# Editing an antibody against a Tox-PL-2 protein

An aspartate in a surface loop marks this site on the Tox-PL-2 domain-containing protein from Cyanophyceae. It forms a salt bridge with a heavy-chain arginine of the starting antibody Fv, while other antibody residues cover a hydrophobic patch and a glycine-containing loop.

Target sequence: MSDFSDEEIYREIGAIVSEYDILKCDECAKAVLKWLAENRIAGKLLRLKTRFDDEDFILSERMLQKGLGESITENGTHYGVEVRGRVFDNLSAQGMFRTEWVKDFSCPSDEFVVEELENFD

Starting Fv: VH: QVQLVQSGAEVKKPGSSVKVSCKASGYTFTSYFISWVRQAPGQGLEYLGIIFPVRQSTNYNEKFKGRVTITADKSTSTAYMELSSLRSEDTAVYYCARARRGPGFGLDPFDVWGQGTMVTVSS VL: DVVMTQSPLSLPVTLGQPASISCRSSQSVVNNQGITNLYWFQQRPGQSPRRLIYKASNRSSGVPDRFSGSGSGTDFTLKISRVEAEDVGVYYCMQSLNLQLTFGQGTKLEIK

The two are predicted to dock like this:
Amino acid sequence: MSDFSDEEIYREIGAIVSEYDILKCDECAKAVLKWLAENRIAGKLLRLKTRFDDEDFILSERMLQKGLGESITENGTHYGVEVRGRVFDNLSAQGMFRTEWVKDFSCPSDEFVVEELENFD
Amino acid sequence: QVQLVQSGAEVKKPGSSVKVSCKASGYTFTSYFISWVRQAPGQGLEYLGIIFPVRQSTNYNEKFKGRVTITADKSTSTAYMELSSLRSEDTAVYYCARARRGPGFGLDPFDVWGQGTMVTVSS
Amino acid sequence: DVVMTQSPLSLPVTLGQPASISCRSSQSVVNNQGITNLYWFQQRPGQSPRRLIYKASNRSSGVPDRFSGSGSGTDFTLKISRVEAEDVGVYYCMQSLNLQLTFGQGTKLEIK
């Protein structure tokens, strides 16, 4: 597979993630990982989860600034894919640095666990 | 018992500011939004804005953007609304009300209201 | 902004008779997840507002069965099957499609 530039990769992933609504973060992440694998591009699956199991909602500042106060999850879990230094998810087409991506989220305790996963299992 | 208790009545001059408090008790403060709604004498209800206290995340009614500031203090379970550049038209009862997010789904607004705070703006 | 229009604005009713209040939105208040973001509030004289109906048709806790909400898309109705003296007050619809919340003008219910 020929080498995509970082900008070409970001554009293609941006197009992929734009097809997924709120609450579809796992389907979004799977589609991005599939495209990366087909093109032999390395990517990291990130799972962001509320620290306490009784907290089952997460708010996104990106969405709140757009006037959308909905939880982005039903179970306190959200996924993104980091590729070439940017994290992509179903909430916006423009990748983010990981530190900014994590800071975008809040929950009642404001405590999260962030893990890199090999796959969704 | 879930309660929202507001600060007392205020009399202000045009051009000044007012800050109204709303102390919450009986529930987990950081699990709910707090919103502010006003009602001019003999008039209807008007939304001012909303805050999620955890990160001070706010959204304001565009009509009041630039004049209203909503804040929250997690340590005291208290929300505040400040309205600047007061005019006689701002004379109203100001209410706080809480709103909740259900898991993954819409706003569940205003199941509990404060008692209201009368703000009178007169020269 | 979503404009909420109530009718009538004044509603005199005989005790024991039904009452009906209409609320129309300038656009659909149904979100992408199929949730109808329409709410009804009651404000008795001298009191804070009280939520009656959430998501168009669900009664809030402690609200009597004589209150019911219905409607779809842009047209909504609050009904009181048999008006009681304690129902005197002003009724407001509200939408929360997004965080720019708007209320109707209010309907003042009075006993004839």

All structures and binding outcomes here are computed, not measured. Numbering runs sequentially along each chain, and each design is compared with the working design, the best so far.

## 1. Heavy-chain p.Phe52Leu

Leucine at this CDR-H2 position ranks lower and is dropped. Phenylalanine rests against target Phe57 and Leu59, whereas the edited antibody has no reliable pose. The smaller side chain probably covers this hydrophobic patch less well.

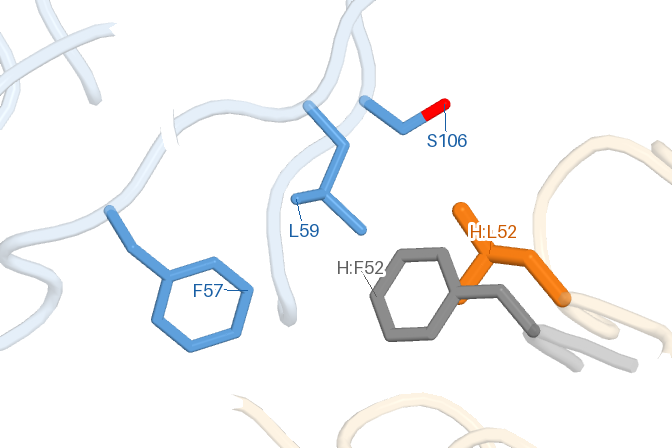
Heavy-chain p.Phe52Leu, with the old side chain gray, the new one orange, and target Phe57, Leu59 and Ser106 blue. These views use one predicted model apiece and draw its polar contacts as dashes; the text counts only contacts that most of the models share.

## 2. Heavy-chain p.Val54Lys/p.Asn59Arg, light-chain p.Leu99Thr

Predicted affinity decreases sharply, so none is kept. In CDR-H2, Val54 contacts target Pro108 and Asp110, and Asn59 grazes target Leu64 and Gly67. In CDR-L3, Leu99 lies against target Gly67 and Gly69. The edited complex cannot be modelled confidently, and no single edit can be blamed.

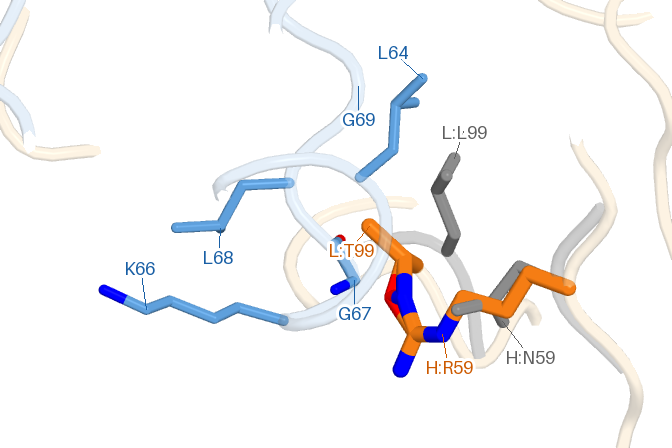
Light-chain p.Leu99Thr and heavy-chain p.Asn59Arg, overlaid on the earlier pose, near target Leu64, Gly67 and Gly69.

## 3. Light-chain p.Leu99Tyr

This edit is expected to hurt badly, and leucine stays. Besides packing against the glycine loop, it makes a backbone-to-backbone hydrogen bond with target Gly67. Tyrosine gives no dependable pose, perhaps because its ring cannot fit where the backbones approach so closely.

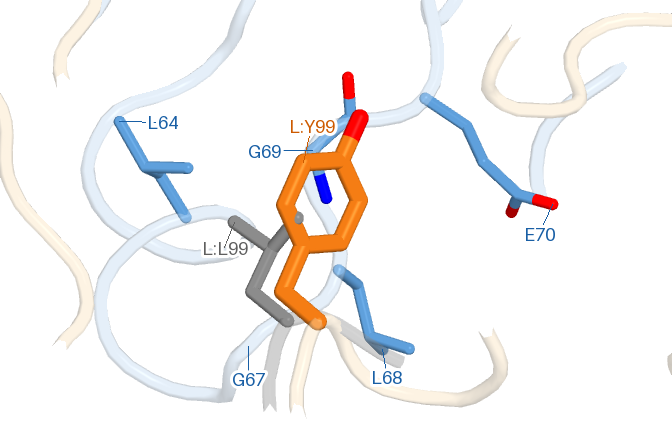
Light-chain p.Leu99Tyr beside target Leu64 and Gly67 through Glu70.

## 4. Heavy-chain p.Pro103Val, light-chain p.Asn98Leu/p.Leu99His

The combination ranks far lower and is discarded. Beforehand, heavy-chain Pro103 in CDR-H3 touches target Asp56, and light-chain Asn98 brushes target Gly67 and Leu68. Afterwards, placement is uncertain. Losing light-chain Leu99 is a plausible cause, though it is not isolated here.

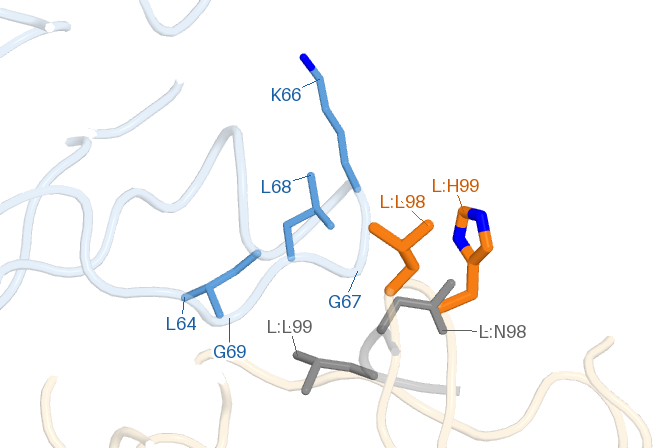
Light-chain p.Asn98Leu/p.Leu99His, overlaid on the earlier pose, near target Gly67, Leu68 and Gly69.

## 5. Heavy-chain p.Phe105Pro

Predicted affinity increases, and this CDR-H3 proline enters the working design. It keeps phenylalanine's contact with target Leu23 but loses Glu74. Heavy-chain Arg101 trades a hydrogen bond to the target Gly69 backbone for packing against Ser71, and heavy-chain Pro103 leaves target Asp56. These contacts do not explain the gain; proline may usefully stiffen the loop.

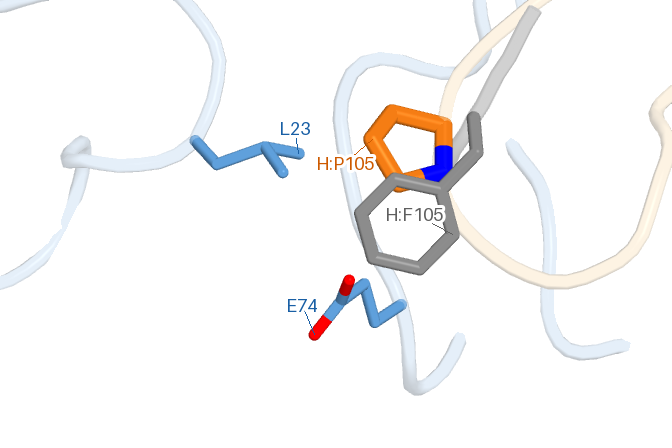
Heavy-chain p.Phe105Pro with target Leu23 and Glu74.

## 6. Light-chain p.Leu99Tyr

On the updated working design, tyrosine is again computed to be strongly unfavorable and is rejected. Leucine's contacts with target Gly67 and Gly69 give way to an uncertain pose, suggesting that the CDR-H3 proline does not relax this preference.

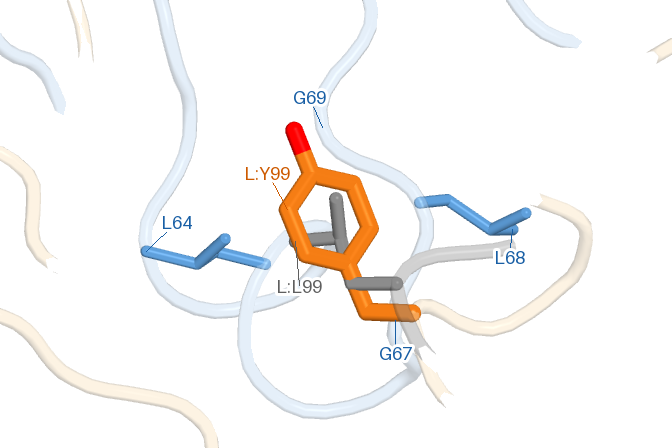
Light-chain p.Leu99Tyr with target Leu64, Gly67, Leu68 and Gly69.

## 7. Heavy-chain p.Arg55Lys

This CDR-H2 edit is expected to help and is carried forward. Lysine preserves arginine's salt bridge to target Asp110, hydrogen bond to the Phe105 backbone and packing against Ser106. It gives up the Lys103 backbone bond and Asp110 packing, while light-chain Asn31 loses its bond to target Glu70. The shorter cation may fit better, though the contacts show no clear reason.

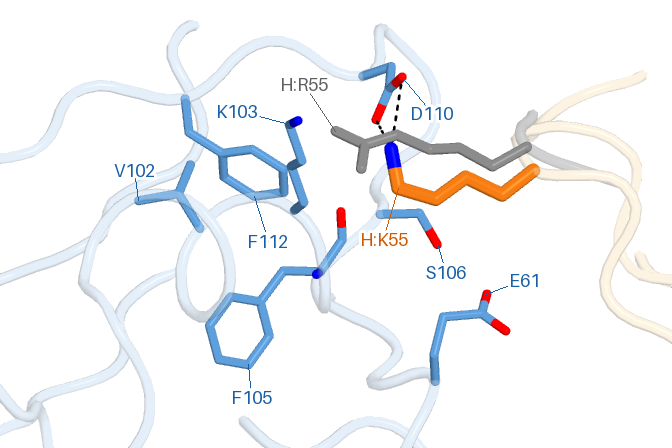
Heavy-chain p.Arg55Lys among target Lys103, Phe105, Ser106 and Asp110.

## 8. Heavy-chain p.Lys55Val

Valine ranks far lower, so lysine remains. No trustworthy pose emerges. A short, uncharged side chain cannot replace the salt bridge to target Asp110 or lysine's hydrogen bond to target Phe105, which probably accounts for the drop.

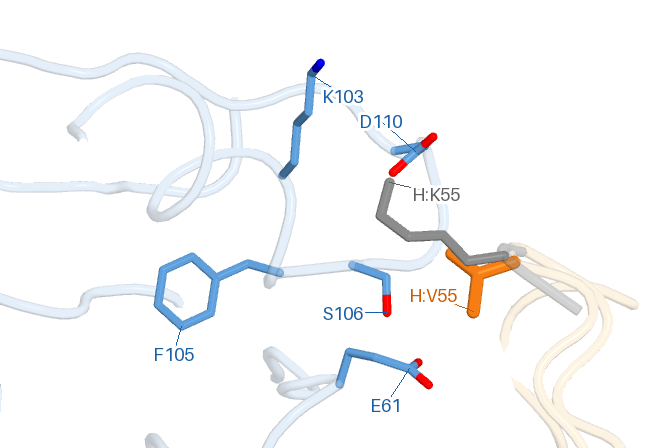
Heavy-chain p.Lys55Val near target Phe105, Ser106 and Asp110.

## 9. Heavy-chain p.Phe52Met

Predicted affinity decreases greatly, and methionine is set aside. It contacts target Leu64 instead of Phe57 and Leu59. Light-chain Asn31, Asn32 and Gln33 gain contacts with target Glu70, Asp21 and Leu23, respectively, but apparently cannot make up for the missing aromatic packing.

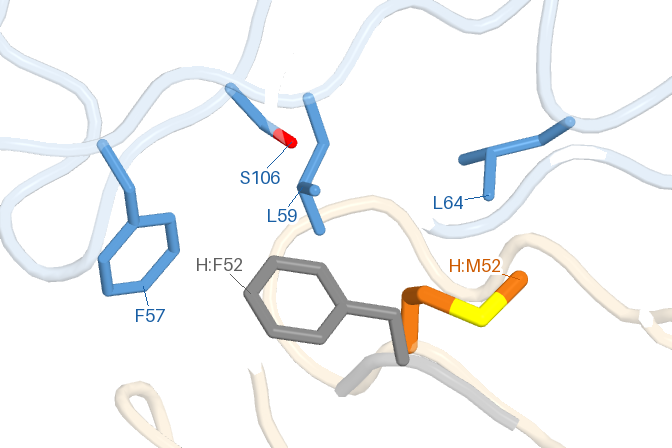
Heavy-chain p.Phe52Met with target Phe57, Leu59, Leu64 and Ser106.

## 10. Heavy-chain p.Val54Ser/p.Asn59Ser/p.Gly104Ser

The serines are computed to be very unfavorable and are not kept. Valine sits against target Ser106, Pro108 and Asp110; asparagine only skims Leu64 and Gly67, as the CDR-H3 glycine does Ser71 and Glu74. Lost valine packing may matter, but combined edits and an unreliable pose leave the cause open.

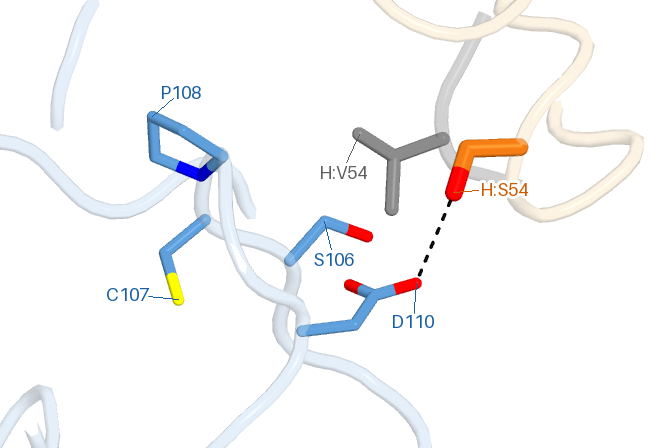
Heavy-chain p.Val54Ser beside target Ser106, Cys107, Pro108 and Asp110.

## 11. Heavy-chain p.Val54Tyr

Tyrosine is expected to hurt substantially, so valine stays. The model no longer places the antibody with confidence. The space that valine occupies against target Ser106, Pro108 and Asp110 may be too tight for an aromatic ring.

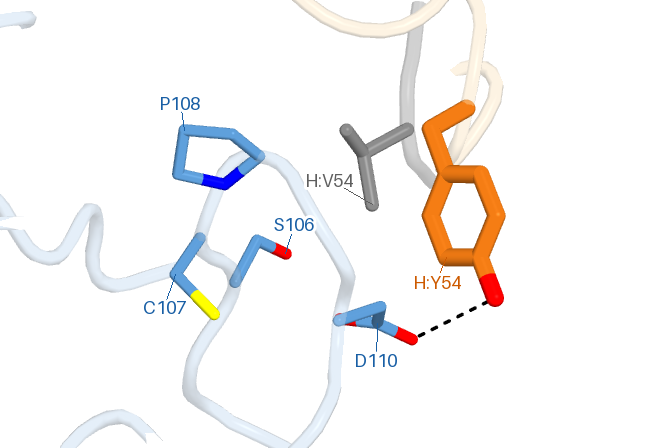
Heavy-chain p.Val54Tyr beside target Ser106, Cys107, Pro108 and Asp110.

## 12. Heavy-chain p.Lys55Tyr

This design ranks much lower and is dropped, with its pose unresolved. Tyrosine is long and can donate a hydrogen bond, but like valine it lacks a positive charge. Both results point to the salt bridge with target Asp110 as important.

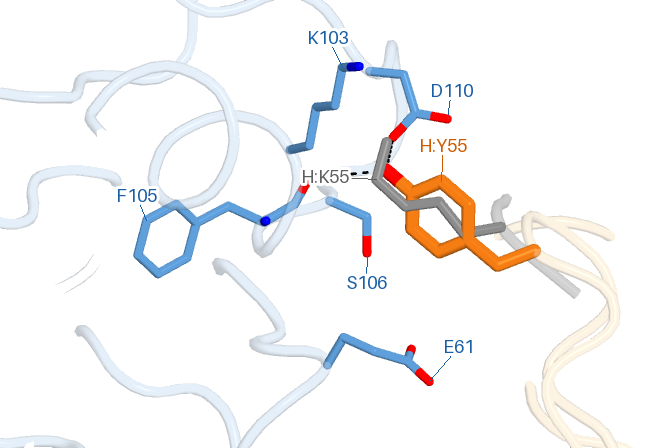
Heavy-chain p.Lys55Tyr near target Phe105, Ser106 and Asp110.

## 13. Heavy-chain p.Gly102Leu

Predicted affinity decreases, and CDR-H3 keeps its glycine. Neither residue touches the target consistently, so contacts offer no explanation. Glycine may allow a backbone shape that leucine resists.

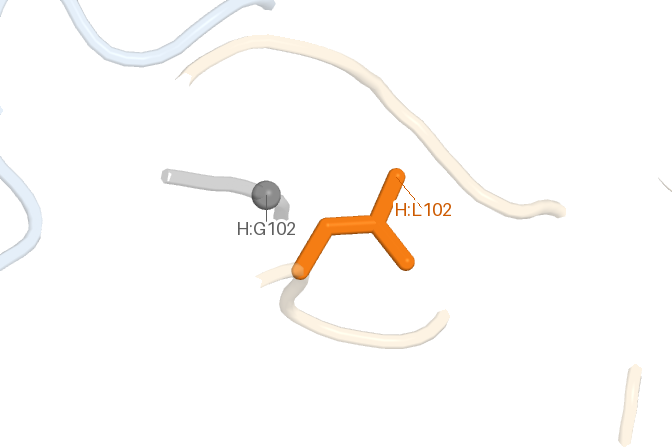
Heavy-chain p.Gly102Leu, with no target residue close enough to draw.

## 14. Heavy-chain p.Arg101Ile

Isoleucine is computed to be favorable and joins the working design. By this stage, the CDR-H3 arginine forms a salt bridge with target Asp56 and leans on Phe57. Isoleucine gives up the bridge but packs against Phe57, Leu59, Glu70 and Ser71, while light-chain Asn31 regains its hydrogen bond to target Glu70. Better coverage of the hydrophobic patch seems to outweigh the lost charge pair.

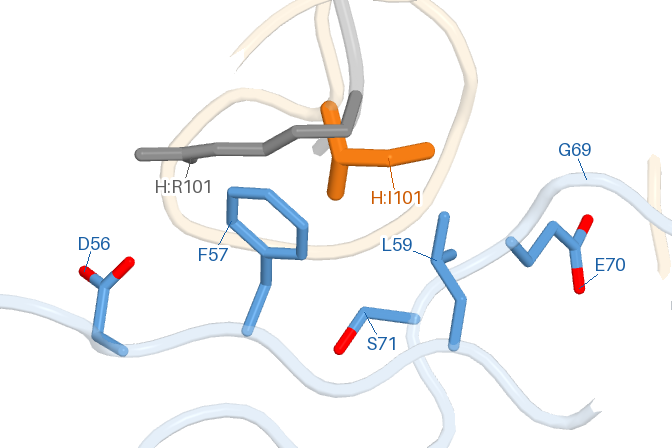
Heavy-chain p.Arg101Ile among target Asp56, Phe57, Leu59, Glu70 and Ser71.

## 15. Heavy-chain p.Phe52Glu

Glutamate ranks lower and is rejected. It retains contact with target Leu59 but loses Phe57 and Ser106. Heavy-chain Phe33 and Pro103 pick up target Gly69 and Asp56, respectively, while heavy-chain Ile101 loses target Glu70. As with leucine and methionine, the missing ring probably matters, and a carboxylate is poorly suited to a nonpolar surface.

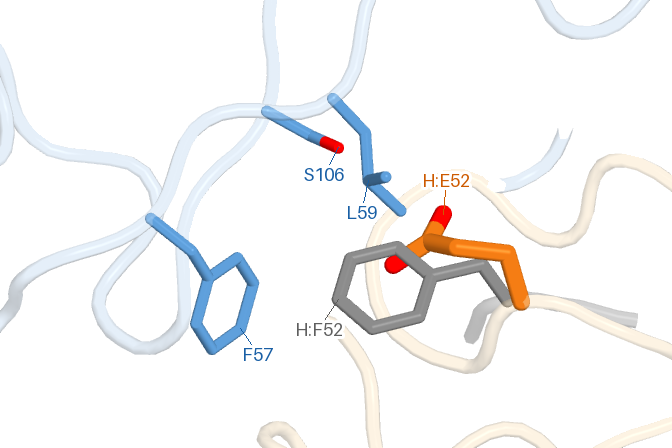
Heavy-chain p.Phe52Glu with target Phe57, Leu59 and Ser106.

## 16. Heavy-chain p.Gly106Thr, light-chain p.Asn37Gln/p.Ser60Asp

Together these edits increase predicted affinity, and all are kept. The CDR-H3 threonine grazes target Glu70, as glycine did. In CDR-L1, Gln37 now just reaches that glutamate, while position 60 in CDR-L2 still makes no consistent contact. Heavy-chain Pro105 gains packing against target Ser71. A subtle loop adjustment is possible, but no edit can be credited alone.

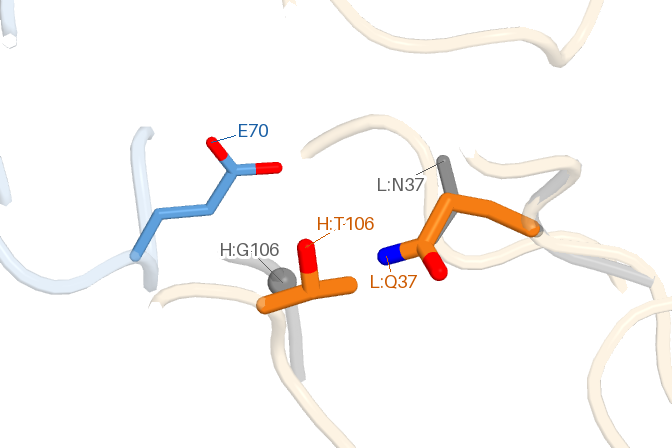
Heavy-chain p.Gly106Thr and light-chain p.Asn37Gln near target Glu70.

## 17. Heavy-chain p.Ser31Thr

Predicted affinity is essentially unchanged, so CDR-H1 retains serine. Both residues rest against target Pro108, and the extra methyl group appears to add little.

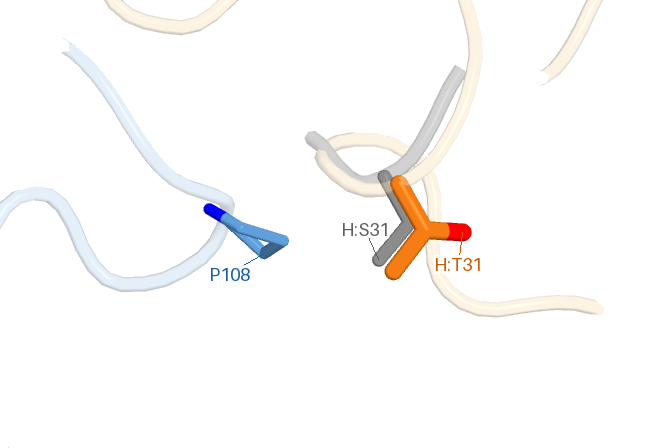
Heavy-chain p.Ser31Thr beside target Pro108.

## The resulting antibody

Design 16 is the best overall and ranks far higher than the start, with a confidently predicted interface. It carries heavy-chain p.Arg55Lys/p.Arg101Ile/p.Phe105Pro/p.Gly106Thr and light-chain p.Asn37Gln/p.Ser60Asp.

Final Fv: VH: QVQLVQSGAEVKKPGSSVKVSCKASGYTFTSYFISWVRQAPGQGLEYLGIIFPVKQSTNYNEKFKGRVTITADKSTSTAYMELSSLRSEDTAVYYCARARIGPGPTLDPFDVWGQGTMVTVSS VL: DVVMTQSPLSLPVTLGQPASISCRSSQSVVNNQGITQLYWFQQRPGQSPRRLIYKASNRDSGVPDRFSGSGSGTDFTLKISRVEAEDVGVYYCMQSLNLQLTFGQGTKLEIK

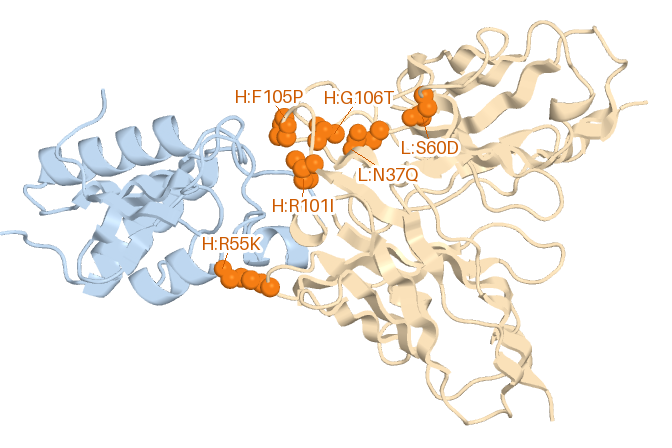
The final complex, with the target pale blue, the antibody pale orange and changed side chains as orange spheres.

## What this target wants

The predictions favor hydrophobic coverage of target Phe57 and Leu59, supplied by an aromatic ring at heavy-chain 52 and isoleucine at heavy-chain 101, with heavy-chain Phe33 also against Leu59. Target Asp110 appears to call for a positive charge at heavy-chain 55, preferably lysine, beside a compact valine at 54. In CDR-H3, proline is favored over phenylalanine at 105, facing target Leu23, and glycine over leucine at 102. Light-chain Leu99 suits the target loop from Gly67 to Gly69.

The predictions argue against removing the ring at heavy-chain 52, neutralizing heavy-chain 55, or placing tyrosine at heavy-chain 54 or light-chain 99. They favor preserving those anchors while tuning the shape and packing of CDR-H3.